# Substitutions in an antibody Fv against acyl carrier protein

The target is a bacterial acyl carrier protein: MNFEDVKKIIVDTLGCDEDKVTENASLTEDLEADSLDLVELHMALEDAIGTKIPDEVIAKLDTVGKVVAYLKENKVA

The starting Fv, numbered sequentially along each chain: VH: QVQLVQSGAEVKKPGSSVKVSCKASGYDFTGYFMHWVRQAPGQGLEWMGIINPKFGTAYYNQRFKGRVTITADESTSTAYMELSSLRSEDTAVYYCARQEQGIRGFDYWGQGTLVTVSS VL: DIVMTQTPLSLSVTPGQPASISCRSSQSLRSRDGDSSLHWYLQKPGQSPQLLIYKGSNLFSGVPDRFSGSGSGTDFTLKISRVEAEDVGVYYCMQTRRFPLTFGQGTKLEIK

All structures and binding outcomes here come from prediction, and none has been measured.

## Trial 1: Heavy-chain R104M / light-chain T96V

With heavy-chain R104M and light-chain T96V, the variant ranks far lower than the starting design. Originally, heavy-chain Arg104 in CDR-H3 forms salt bridges with target Asp34 and Asp37, and both it and light-chain Thr96 in CDR-L3 rest against target Leu36. The variant cannot be placed reliably on the target, so its contacts are unknown. Removing a positive charge beside the aspartates is a plausible cause, although the valine may contribute.

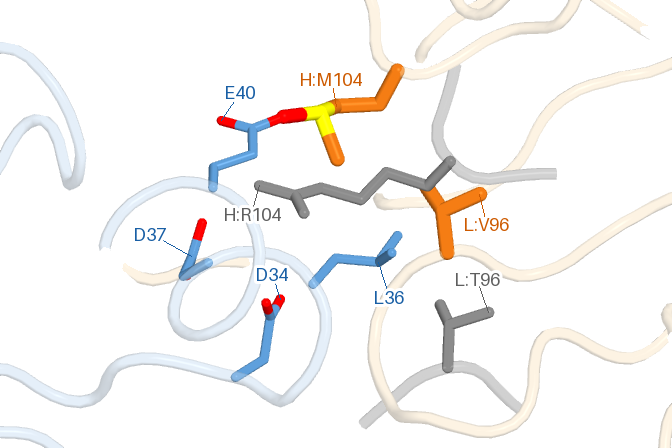
Heavy-chain R104M and light-chain T96V with target Asp34, Leu36, Asp37 and Glu40, showing old side chains in gray, new ones in orange and target residues in blue. The close-ups each come from a single predicted structure, whose polar contacts are dashed; the discussion ignores those that don't recur across predictions.

## Trial 2: Heavy-chain A58T

Heavy-chain A58T, in CDR-H2, is expected to enhance affinity, and this variant becomes the current lead. Alanine and threonine alike only graze target Asp55, so direct contact does not explain the gain. Nearby, heavy-chain Phe55 picks up target Lys52. Light-chain Arg32 exchanges its packing against target Leu14 and its salt bridge to Asp37 for contacts with Gly15 and Cys16. The branched threonine may act indirectly by adjusting how the loops sit.

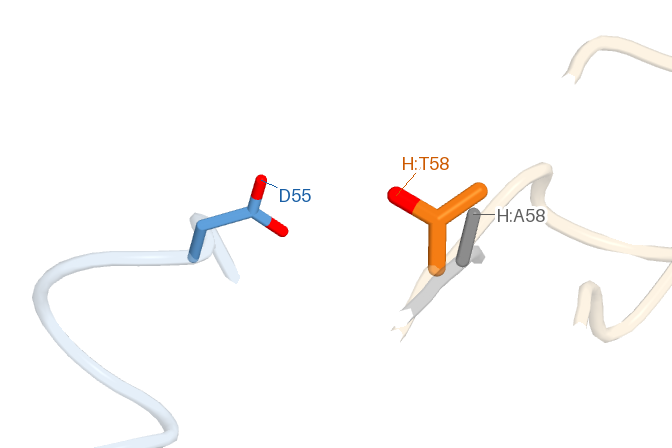
Heavy-chain A58T beside target Asp55.

## Trial 3: Heavy-chain F33Y/R104Y

Predicted binding is much weaker when heavy-chain F33Y/R104Y is added to the current lead. In CDR-H1, Phe33 lies against target Val39, Glu40 and Met43, whereas Tyr33 loses Val39. Heavy-chain Arg104, which in the current lead pairs with target Asp34, Asp37 and Glu40, gives way to a tyrosine that hydrogen-bonds to Asp37 and Glu40. A neutral donor probably complements this acidic cluster less well than a cation, but either substitution could account for much of the loss.

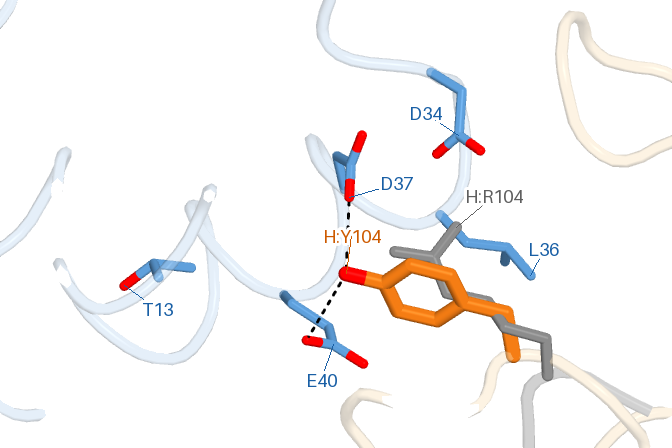
Heavy-chain R104Y among target Thr13, Asp34, Leu36, Asp37 and Glu40.

## Trial 4: Heavy-chain F33Y

On its own, heavy-chain F33Y is predicted to be severely damaging. No dependable model of the complex emerges to show what becomes of the ring's contacts with target Val39, Glu40 and Met43. Tyrosine adds only a hydroxyl, which may be hard to accommodate with these neighbours and this binding geometry. The large drop in trial 3 therefore cannot simply be assigned to R104Y.

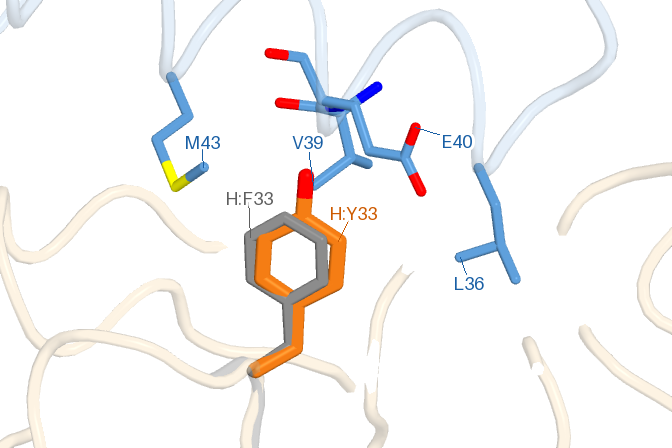
Heavy-chain F33Y, with the variant superimposed on the earlier design's pose, near target Leu36, Val39, Glu40 and Met43.

## Trial 5: Light-chain F99M

Light-chain F99M gives a far lower predicted affinity. From CDR-L3, Phe99 covers target Ser35, Leu36 and Val39, and its backbone hydrogen-bonds to Ser35. Methionine retains only the Val39 contact, and light-chain Arg97 also loses its packing against target Asp34. Although methionine is hydrophobic, its flexible chain apparently cannot replace a broad, rigid ring on this helical surface.

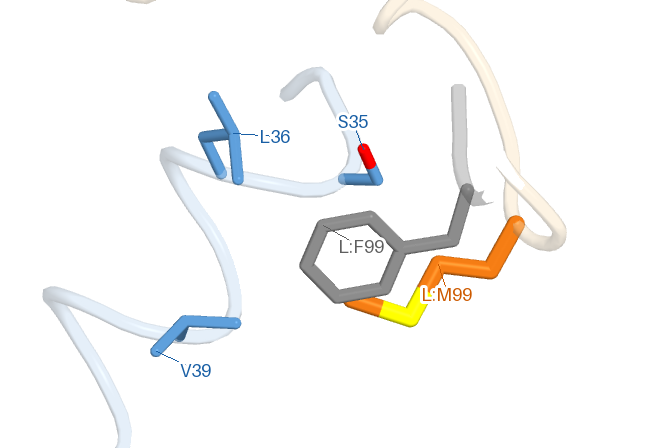
Light-chain F99M with target Ser35, Leu36 and Val39.

## Trial 6: Heavy-chain F55G/R104Y

The heavy-chain pair F55G/R104Y ranks lower than the current lead. In CDR-H2, Phe55 spreads over target Glu46, Asp47, Gly50, Thr51 and Lys52, while glycine offers just a backbone hydrogen bond to Lys52. Heavy-chain Tyr104 touches target Asp34 and Leu36 without the arginine's salt bridges, and heavy-chain Phe33 and Asn52 both lose their packing against target Met43. Lost charge pairing and reduced packing may each play a part.

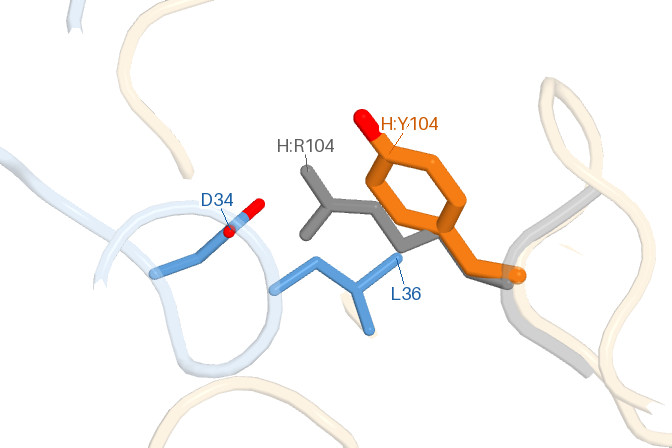
Heavy-chain R104Y near target Asp34 and Leu36, with the old binder superimposed on the new pose.

## Trial 7: Heavy-chain R104N / light-chain R98Y

Combining heavy-chain R104N with light-chain R98Y is expected to reduce affinity. Heavy-chain Asn104 still reaches target Asp34 and Asp37, but through hydrogen bonds instead of salt bridges, and it does not engage Glu40. In CDR-L3, Arg98 only brushes target Ser35, whereas Tyr98 hydrogen-bonds to target Glu29. Because the light-chain substitution adds an interaction, the missing heavy-chain charge is the likelier cause, though this trial does not separate them.

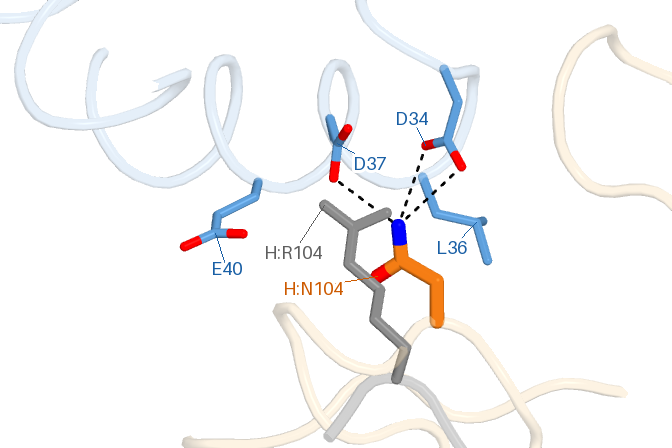
Heavy-chain R104N with target Asp34, Leu36, Asp37 and Glu40.

## Trial 8: Heavy-chain I103R

Heavy-chain I103R weakens predicted binding. Neither isoleucine nor arginine makes a persistent contact with the target from this CDR-H3 position. Elsewhere the changes are mixed: heavy-chain Phe55 loses target Gly50 and Lys52, while light-chain Arg32 regains its salt bridge to target Asp37. The contacts give no clear explanation, but extra positive charge is evidently not always favored against an acidic target.

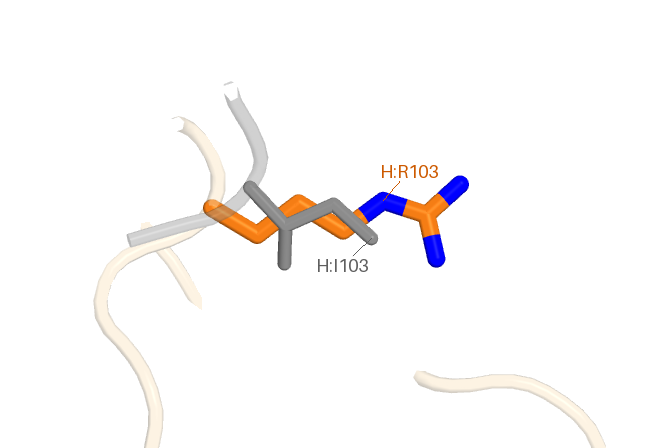
Heavy-chain I103R, with no target residue near enough to be shown.

## Trial 9: Heavy-chain F33T / light-chain F99L

Predicted affinity falls steeply with heavy-chain F33T and light-chain F99L. Of their predecessors' contacts, heavy-chain Thr33 keeps only target Met43, and light-chain Leu99 keeps only packing against target Ser35. Both phenylalanines reach target Val39, and neither replacement does. The smaller side chains probably leave this hydrophobic face of the helix poorly covered.

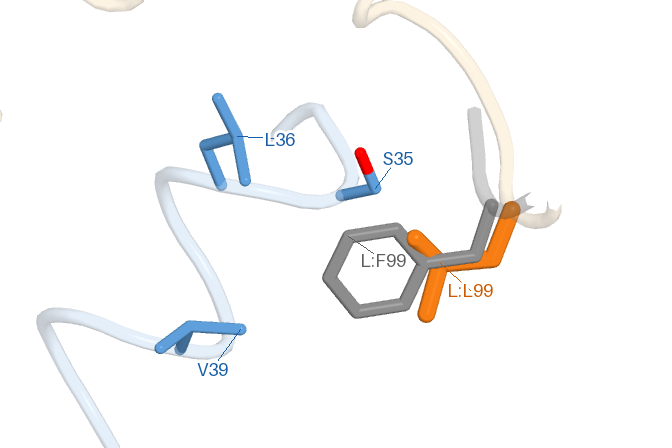
Light-chain F99L beside target Ser35, Leu36 and Val39.

## Trial 10: Heavy-chain R104K

The heavy-chain R104K variant ranks lower than the current lead. Lysine preserves the salt bridges to target Asp34 and Asp37 and the contact with Leu36, but lacks the bridge to Glu40. Charge alone thus seems insufficient. Arginine's longer reach and flat guanidinium group, which donates hydrogen bonds in several directions, probably fit the clustered carboxylates better.

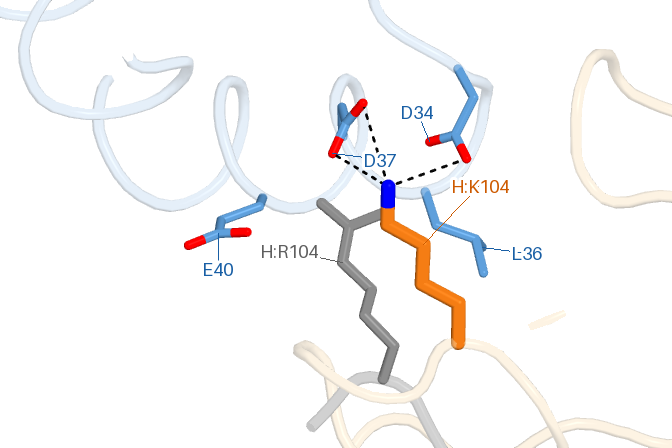
Heavy-chain R104K among target Asp34, Leu36, Asp37 and Glu40.

## Trial 11: Heavy-chain R104H / light-chain F99E

Together, heavy-chain R104H and light-chain F99E are predicted to be highly damaging. Heavy-chain His104 hydrogen-bonds to target Asp34, Asp37 and Glu40, but histidine is mostly uncharged at neutral pH. Light-chain Glu99 scarcely reaches target Ser35 and gives up the packing against Leu36 and Val39. New hydrogen bonds from heavy-chain Gln99 and the Gly102 backbone to target Glu40 apparently cannot offset losing both a cation and an aromatic ring.

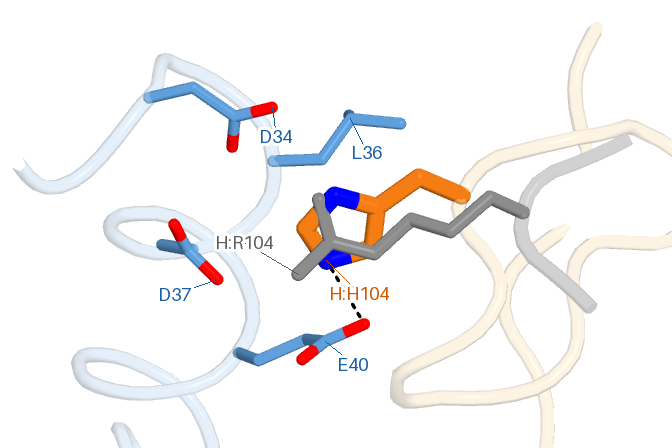
Heavy-chain R104H with target Asp34, Leu36, Asp37 and Glu40.

## Trial 12: Heavy-chain Q101E

Heavy-chain Q101E is expected to reduce affinity greatly. In CDR-H3, Gln101 rests against target Glu40. Glutamate has nearly the same shape and keeps that contact, but places a negative charge close to target Asp37 and Glu40, making repulsion the likely explanation. Farther away, heavy-chain Phe55 loses target Gly50, Thr51 and Lys52.

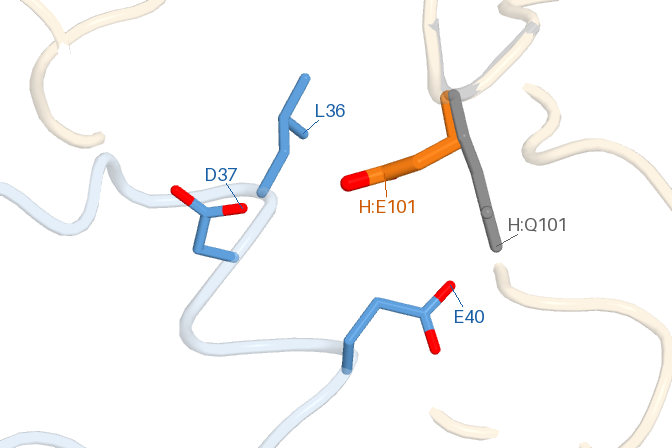
Heavy-chain Q101E near target Leu36, Asp37 and Glu40, with the old binder overlaid on the new pose.

## Trial 13: Heavy-chain F55A / light-chain R98Y

With heavy-chain F55A and light-chain R98Y, predicted binding is stronger, and both join A58T in the current lead. Heavy-chain Ala55 trades the ring's broad contacts for packing against target Met43 and a backbone hydrogen bond to Lys52. Light-chain Tyr98 lies against target Glu29 and hydrogen-bonds to it, where the arginine hardly met the target.

The binding pose also moves. Heavy-chain Phe33 and Gln101 now reach target Leu36, and heavy-chain Thr57 meets target His42. In exchange, heavy-chain Phe33 and Asn52 lose their packing against target Met43, and heavy-chain Lys54 loses its salt bridge to target Asp47. The gain may come from either substitution or their combined effect on the pose. Related changes ranked lower in trials 6 and 7, but both of those variants also lacked heavy-chain Arg104.

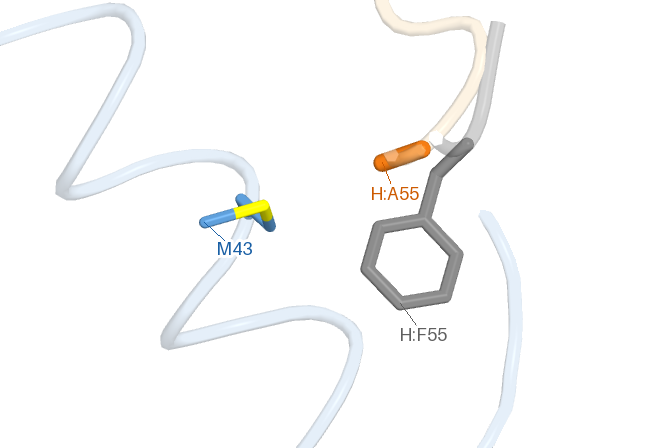
Heavy-chain F55A beside target Met43, with the old binder superimposed on the new pose.

## Trial 14: Heavy-chain F33Y/N52E

Heavy-chain F33Y/N52E is predicted to be advantageous, and the variant becomes the current lead. Tyr33 keeps the ring's contacts with target Leu36 and Val39 and now hydrogen-bonds to Glu40. In CDR-H2, Asn52 only skims target Val39 and Met43, whereas the longer Glu52 settles against Met43, as does heavy-chain Thr57.

F33Y alone ranked far lower in trial 4, so its effect appears to depend on context. The pose adopted in trial 13 may give the hydroxyl room to meet target Glu40, or N52E may supply the benefit. Neither substitution is tested alone in this background.

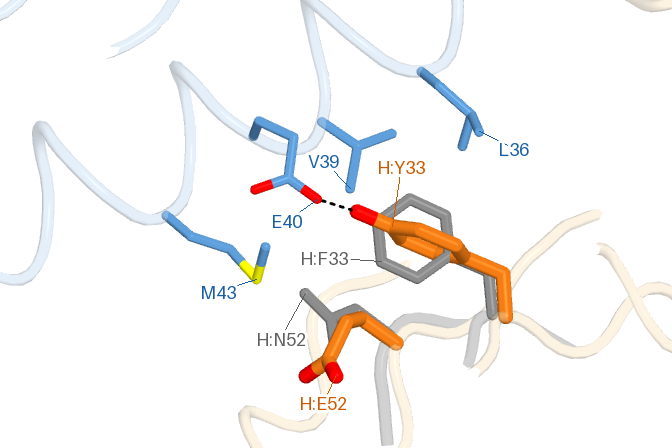
Heavy-chain F33Y/N52E with target Leu36, Val39, Glu40 and Met43.

## Trial 15: Light-chain R32K/F99M

Light-chain R32K/F99M lowers predicted affinity. In CDR-L1, Arg32 hydrogen-bonds to the backbone of target Leu14, touches Cys16 and forms a salt bridge with Asp37. Lysine keeps the bridge but otherwise turns to target Glu32. Light-chain Met99 retains target Ser35 and loses Val39. That loss of coverage echoes trial 5, although the share due to R32K is unknown.

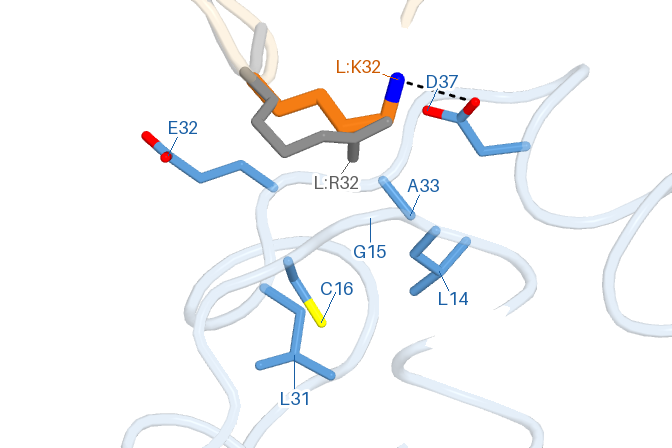
Light-chain R32K near target Leu14, Gly15, Cys16, Glu32 and Asp37.

## The design with heavy-chain F33Y/N52E/F55A/A58T and light-chain R98Y

The best design comes from trial 14 and ranks far higher than the starting Fv, with a confidently predicted interface.

Its sequence: VH: QVQLVQSGAEVKKPGSSVKVSCKASGYDFTGYYMHWVRQAPGQGLEWMGIIEPKAGTTYYNQRFKGRVTITADESTSTAYMELSSLRSEDTAVYYCARQEQGIRGFDYWGQGTLVTVSS VL: DIVMTQTPLSLSVTPGQPASISCRSSQSLRSRDGDSSLHWYLQKPGQSPQLLIYKGSNLFSGVPDRFSGSGSGTDFTLKISRVEAEDVGVYYCMQTRYFPLTFGQGTKLEIK

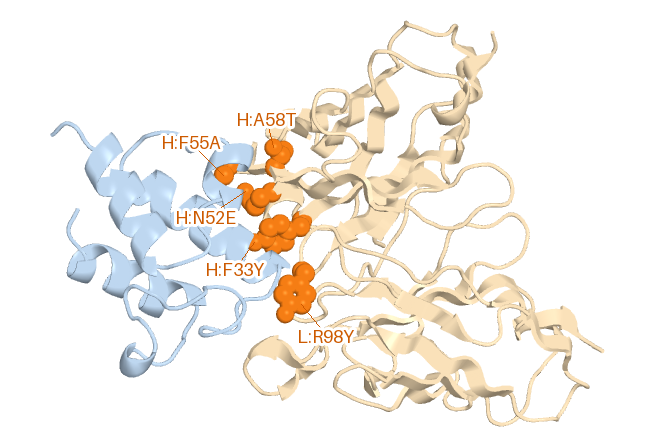
The whole final complex, with the target in pale blue, the binder in pale orange and side chains that differ from the start as orange spheres.

## What this target wants from a binder

The predictions favor well-placed positive charge against target Asp34 and Asp37. Heavy-chain Arg104 supplies it, and every variant replacing that residue ranks lower, even with lysine. Light-chain Arg32 also pairs with target Asp37 in the final model.

Beside these acids, target Ser35, Leu36 and Val39 favor aromatic cover. Phenylalanine is preferred at light-chain position 99. Heavy-chain position 33 also appears to need a ring, with tyrosine favored only alongside heavy-chain Glu52 in the shifted pose.

The surrounding positions allow more change. The predictions favor heavy-chain Thr58, and a small heavy-chain Ala55 near target Met43 combined with light-chain Tyr98 at target Glu29. They disfavor an acid at heavy-chain position 101, an added arginine at heavy-chain position 103, and nonaromatic replacements for the rings over target Val39.